# A nanobody against a SHOCT domain-containing protein

We begin with a nanobody that sits across a helix and the neighbouring strands and loops of a SHOCT domain-containing protein from Actinomycetota.

The target: MGLFNKNPEASNDRREEWSRKKHDKAREKLLKKGVDLDGCLLLDDSIDDGSYEYLLIFQDRVEYISMTVIGRLGKGVEIIPISQISSVSTKKKLGVFEIVQITSSGRVIEFKSDPYNAPKLKSKILELKNATTTETSDSHLPDPSEQLVKLSDLHKAGIITDEEFSAKKAELLKRI

The starting nanobody: EVQLVESGGGLVQAGGSLRLSCVASGIDVGDHLMAWYRQPPGNERDWVATIWFSDTEYADSVKGRFTVSRDNAKNTLYLQMNSLEPEDTATYYCWDDLNKIWGQGTLVTVSS

Folding the sequences together gives this model.
Amino acid sequence: MGLFNKNPEASNDRREEWSRKKHDKAREKLLKKGVDLDGCLLLDDSIDDGSYEYLLIFQDRVEYISMTVIGRLGKGVEIIPISQISSVSTKKKLGVFEIVQITSSGRVIEFKSDPYNAPKLKSKILELKNATTTETSDSHLPDPSEQLVKLSDLHKAGIITDEEFSAKKAELLKRI
Amino acid sequence: EVQLVESGGGLVQAGGSLRLSCVASGIDVGDHLMAWYRQPPGNERDWVATIWFSDTEYADSVKGRFTVSRDNAKNTLYLQMNSLEPEDTATYYCWDDLNKIWGQGTLVTVSS
């Protein structure tokens, strides 16, 4: 019985199931590598230029992690507090890709996502930005010590090299 | 267990055509983001084409010459390669993004 897409919403249900399975596998892989996912609200994964890439959204920050197929040096690691994100946008790339762009302090992170997940990532980040601004006049800035601990955990997990860890640690300390 | 098995590679003259196949088991190719990559001799693996449901995308170097497609009844992904050039010489791999799994590869050699 080959009945396909007589209802457009049936195609969306299959994309949602695909995305759920994809993210479950990504979560399992990160946990096996020792990455702490406690408090992770939303994640996405992809492959770009031979590297496994992850975007992790927490209440107070976004983390970008790139790993090679052998689980080591990739394109890098970025940890960006939600409070320091100036904009987030998406742009289509031909076919099946949609890029999430996150801008912070003159830096841009691009995450190669898909047309199903990219809008969800953007919407979650915007939701968190608005909640931070709307719900308190208090500053809920991420603790710099917490960001350094996360960087250390990634280093211990073998996700970044000694050189990358030192460079990112120095960069993070300059922003404090 | 998920398996991807590529076939259809071989030796072909420049200007010729080949069709590569990737037979999948353990997944439904119609539901997955699937891609073709290639690794030229002595080089890194390069992206070629992606298919997801009805959406397709191609690397600039192959646009207009290569077409990715699938046959859901045969659970098979295809890469139709036309107007082949010596620079297309590579081992071609099938990729399932959900499972992060490669096939074994199939060698394409394009001679002048």

Numbering runs sequentially along each chain, with no antibody scheme. Every structure and outcome here is computed, and nothing has been measured.

The binder's CDR1 and CDR2 meet target Arg14, Arg15 and Trp18 on the helix, and CDR2 also reaches the target loops around Val96 and Pro115. CDR3 spans from the helix's lysines to target Asp45, Ile47 and Tyr52. Each round alters the parent sequence, meaning the best design so far.

## The helical face and neighbouring loop

L98W is predicted to be strongly unfavorable for binding. Leu98, in CDR3, rests against target Lys21, Lys22 and Lys25, whose hydrocarbon stems can cushion a leucine. With tryptophan no reliable pose emerges, perhaps because the double ring is too bulky.

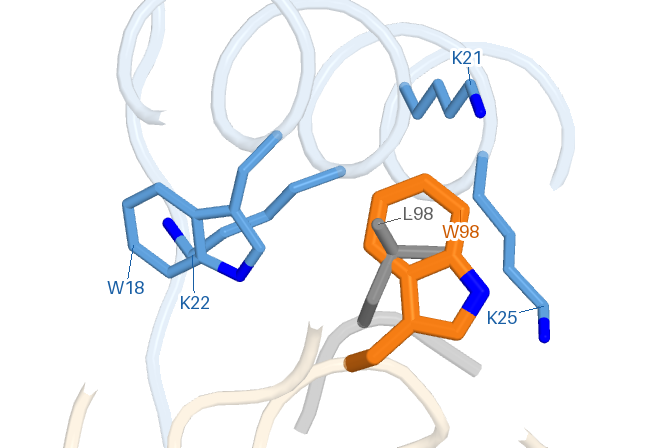
L98W beside target Trp18, Lys21, Lys22 and Lys25, with the old side chain gray, the new one orange and target residues blue. Here and below, any dashes link polar atoms that lie close in one sampled model; a bond that most other predictions lack is treated as absent in the text.

Introduce F53D and what you get is a decline in predicted binding. Phe53, in CDR2, lies against target Arg14 and Arg15. Aspartate would complement their charge, yet its complex is uncertain, suggesting that a ring's broad surface serves better.

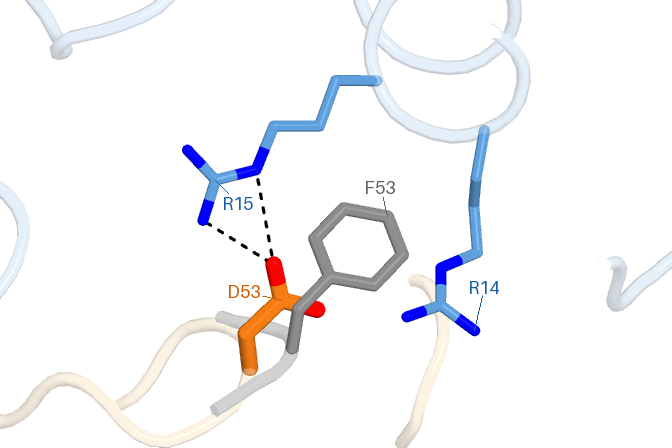
F53D with target Arg14 and Arg15.

As a result of E57D and D97P, predicted affinity decreases sharply. Binder Glu57 touches target Leu94, Gly95 and Phe97, while binder Asp97 sits near a like charge, target Asp45. The variant has no dependable placement. A shortened side chain or a stiffened CDR3 could be responsible.

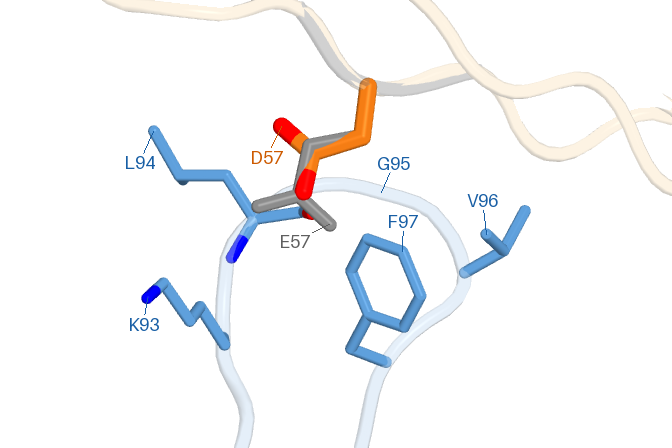
E57D laid onto the earlier pose, by target residues Lys93 through Phe97.

## CDR3 and the helix arginines

D97V appears, in the prediction, to improve binding greatly. The charge near target Asp45 is gone, and valine nestles against target Trp18 and Val96. Relieving repulsion while adding nonpolar contact probably explains the gain. The pose also shifts: binder Trp47 trades target Phe97 for Leu94 and Gly95, and binder Lys100 gains target Ile47, while binder Thr50 loses Phe97 and binder Trp52 loses Asp114. This becomes the parent sequence.

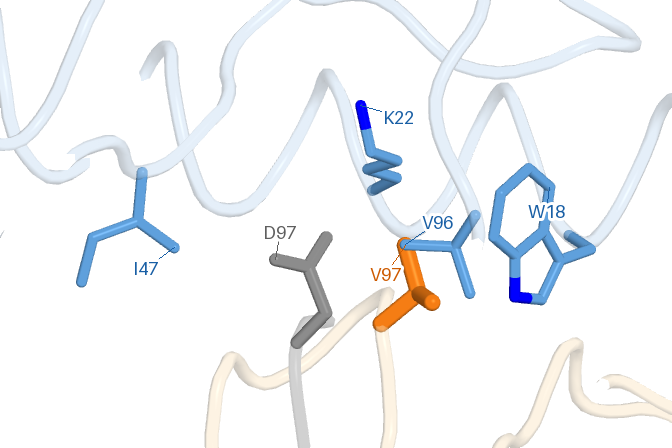
D97V among target Trp18, Lys22, Ile47 and Val96.

With F53R, the binder's predicted affinity falls steeply. The ring against target Arg14 and Arg15 gives way to another positive charge, and no convincing pose remains. Repulsion is plausible, but aspartate lost too, so the missing ring may be the common cause.

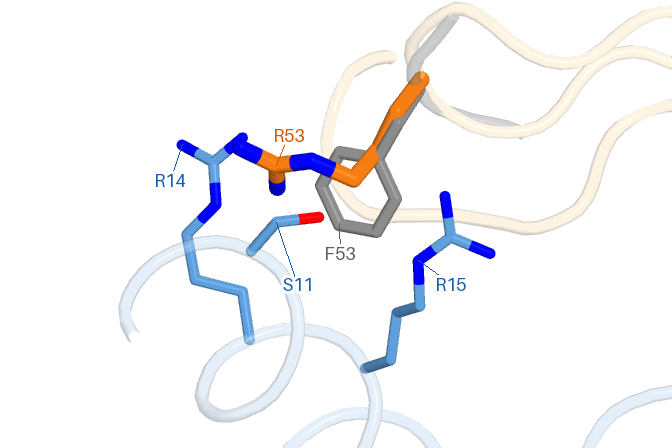
F53R laid onto the earlier pose, near target Ser11, Arg14 and Arg15.

K100L is highly unfavorable for modelled binding. Lys100, in CDR3, forms a salt bridge with target Asp45 and lies along Ser46, Ile47 and Tyr52. Leucine offers hydrocarbon but no charge, and the complex becomes uncertain, so that ion pair likely matters.

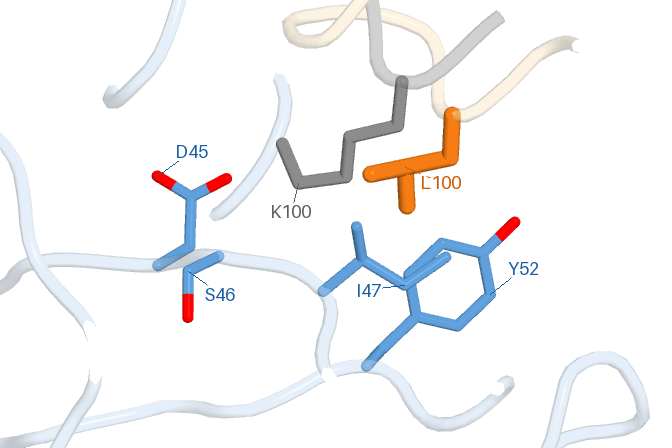
K100L with target Asp45, Ser46, Ile47 and Tyr52.

## Around the target's Trp18

Introduce L33F and L98S and you get a large decline in predicted binding. Both binder leucines touch target Trp18, and Leu98 also covers the helix's lysines. The variant cannot be placed reliably. Phenylalanine may crowd the site or serine may leave it bare, and we cannot separate the two.

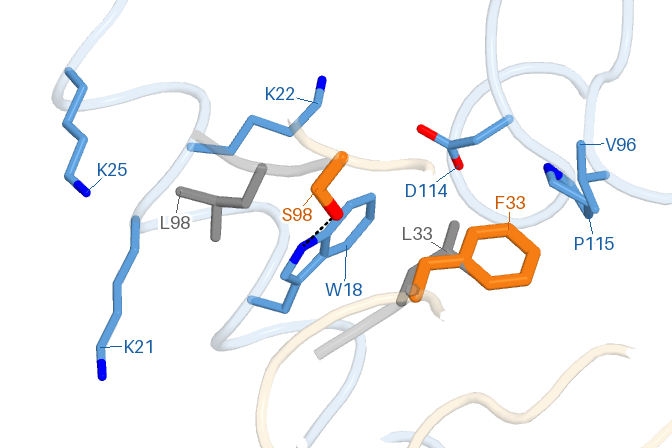
L33F and L98S amid target Trp18, Lys21, Lys22, Lys25, Val96, Asp114 and Pro115.

As a result of V97E and K100N, computed affinity decreases substantially. Where valine pressed against target Trp18 and Val96, glutamate only grazes Trp18, Lys22 and Ile47. Asparagine keeps just target Ile47, giving up the Asp45 salt bridge. The binder shifts, its Trp52 gaining target Pro115 while its His32, Leu33 and Leu98 all leave Trp18. The pair seems to loosen both nonpolar and ionic contacts.

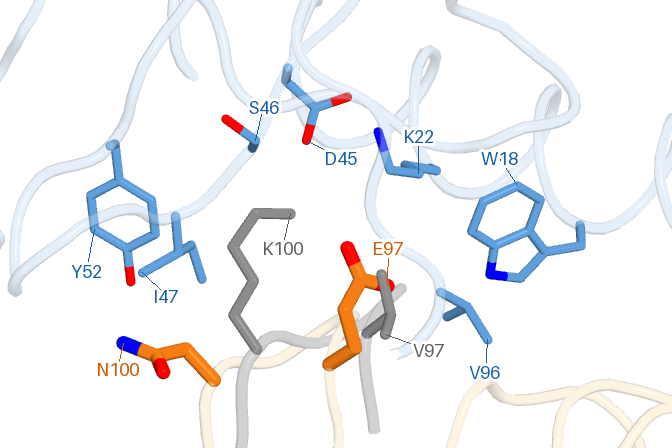
V97E and K100N with target Trp18, Lys22, Asp45, Ser46, Ile47, Tyr52 and Val96.

T50E with D55L appears to impair predicted binding severely. In CDR2, Thr50 touches target Val96, and Asp55 by now pairs with target Arg15. No credible pose results. Either an acid beside that loop or the loss of the pairing could contribute.

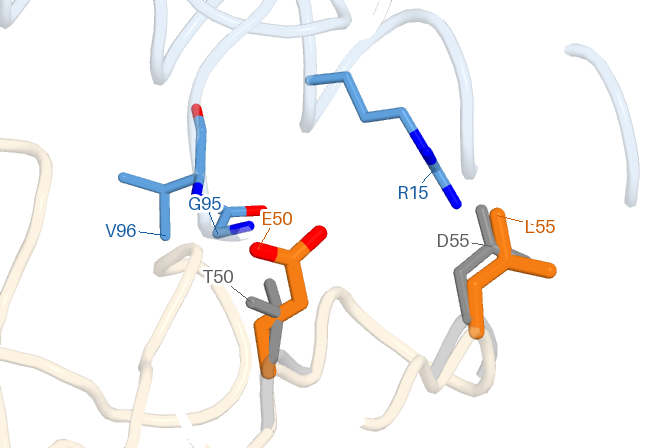
T50E and D55L laid onto the earlier pose, by target Arg15, Gly95 and Val96.

Through L33M and W52F the binder is modified, and its predicted affinity rises. Methionine keeps leucine's contact with target Trp18 and extends to Asp114 and Pro115. Phenylalanine holds the same target partners as tryptophan: Arg15, Trp18 and Tyr116. Binder Lys100 loses some packing on target Asp45. A flexible chain and a smaller ring may fit better together, though neither earns the credit alone. Both join the parent sequence.

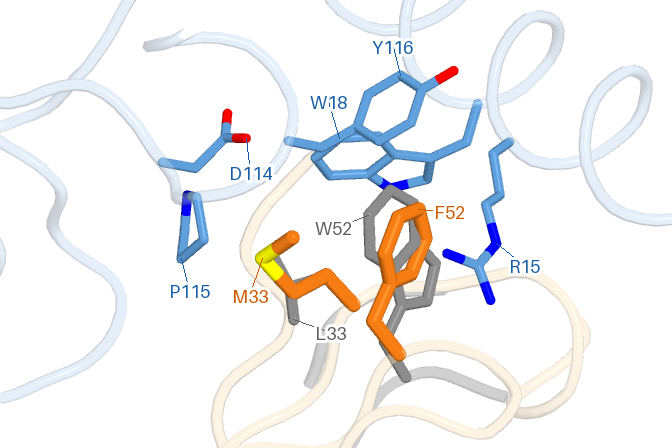
L33M and W52F with target Arg15, Trp18, Asp114, Pro115 and Tyr116.

M33I is expected to be very unfavorable for binding. Binder Met33 spans target Trp18, Asp114 and Pro115, whereas isoleucine yields no trustworthy complex. Leucine was tolerated earlier, so the trouble may be isoleucine's branching next to the backbone.

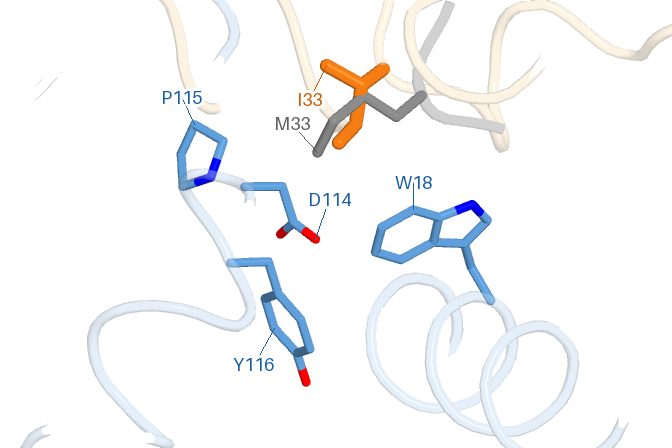
M33I near target Trp18, Asp114, Pro115 and Tyr116.

Introduce F52V and F53M and what follows is a steep decline in modelled binding. Two binder rings disappear, one against target Arg15, Trp18 and Tyr116, the other against Arg14 and Arg15. The pose becomes uncertain, hinting that nonpolar character alone cannot replace these flat faces.

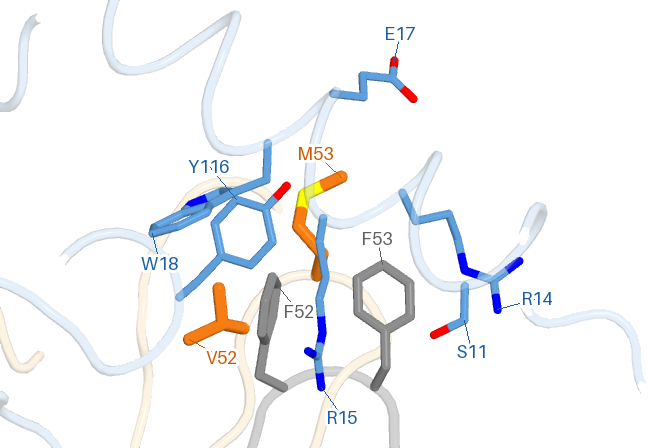
F52V and F53M with target Ser11, Arg14, Arg15, Glu17, Trp18 and Tyr116.

## The Val96 loop and the rim

As a result of H32Y and T50R, predicted affinity increases. In CDR1, tyrosine lies against target Trp18, as histidine did. Arginine keeps threonine's contact with target Val96, reaches Pro115 and hydrogen-bonds to the Gly95 backbone. Two salt bridges go, binder Asp55 to target Arg15 and binder Glu57 to target Lys92. The new loop contacts may outweigh them, but tyrosine's share is unknown. Both changes enter the parent sequence.

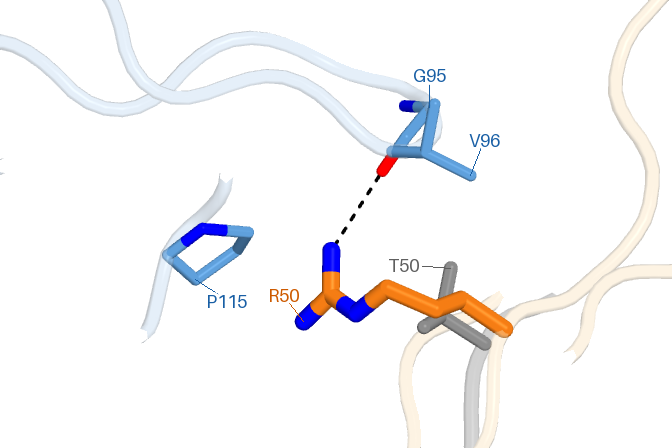
T50R with target Gly95, Val96 and Pro115.

V97E, now alone, appears in the model to impair binding severely. Valine's contacts with target Trp18 and Val96 give way to an unreliable pose. As with the original aspartate, an acid seems ill suited to a nonpolar spot near target Asp45.

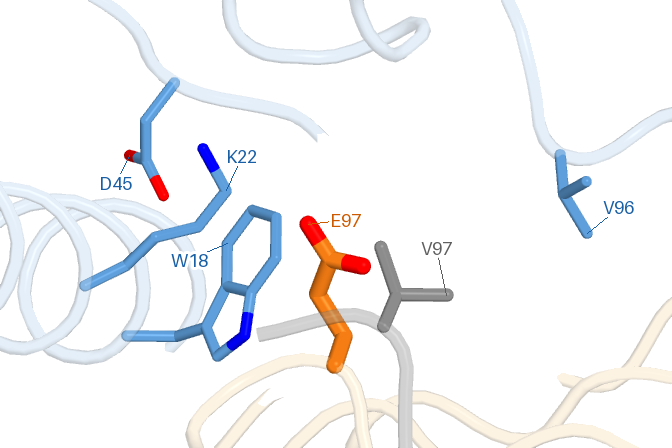
V97E among target Trp18, Lys22, Asp45 and Val96.

With R50V and F53W, the binder's expected affinity falls a long way. Valine cannot make arginine's hydrogen bond to target Gly95, and tryptophan enlarges the ring facing target Arg14 and Arg15. No firm pose emerges to show which matters more.

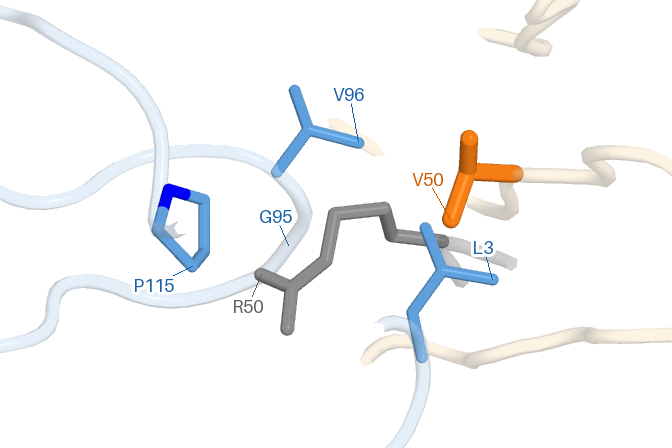
R50V with target Leu3, Gly95, Val96 and Pro115.

D31N with N99G is strongly unfavorable for predicted binding. Binder Asp31 forms a salt bridge with target Arg14, while binder Asn99 merely brushes target Lys25. The variant's placement is uncertain. Losing the charge is a natural suspect, but glycine could also make CDR3 too flexible.

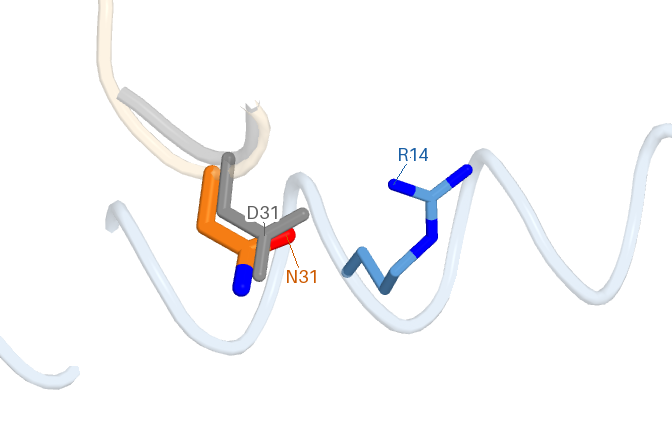
D31N laid onto the earlier pose, beside target Arg14.

## The whole interface

The best design carries H32Y, L33M, T50R, W52F and D97V. It is predicted to bind far better than the start, with a confidently modelled interface.

Its sequence: EVQLVESGGGLVQAGGSLRLSCVASGIDVGDYMMAWYRQPPGNERDWVARIFFSDTEYADSVKGRFTVSRDNAKNTLYLQMNSLEPEDTATYYCWDVLNKIWGQGTLVTVSS

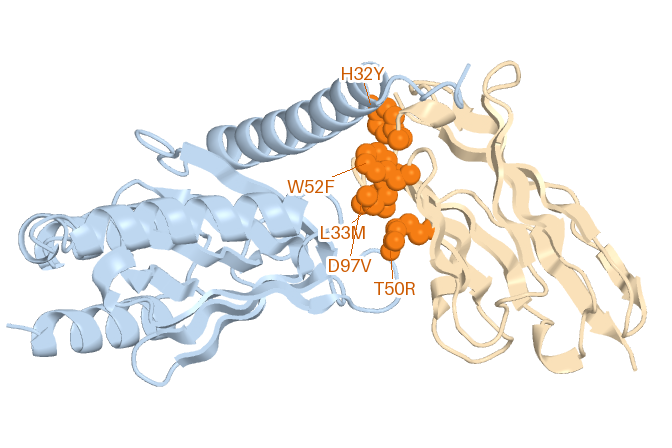
The final complex, target pale blue and binder pale orange, with side chains that differ from the start as orange spheres.

The predictions favor surrounding target Trp18 with nonpolar and aromatic binder side chains: Tyr32, Met33, Phe52, Val97 and Leu98. Valine at 97 is the one gain traced to a single change. They also favor binder Phe53 against the helix arginines, and binder Arg50 and Trp47 along the target's Gly95 loop. At the edges, they favor keeping two salt bridges, binder Asp31 to target Arg14 and binder Lys100 to target Asp45.

On the binder, they argue against an acid at 97, either charge at 53, isoleucine at 33, tryptophan at 98 and an uncharged side chain at 100.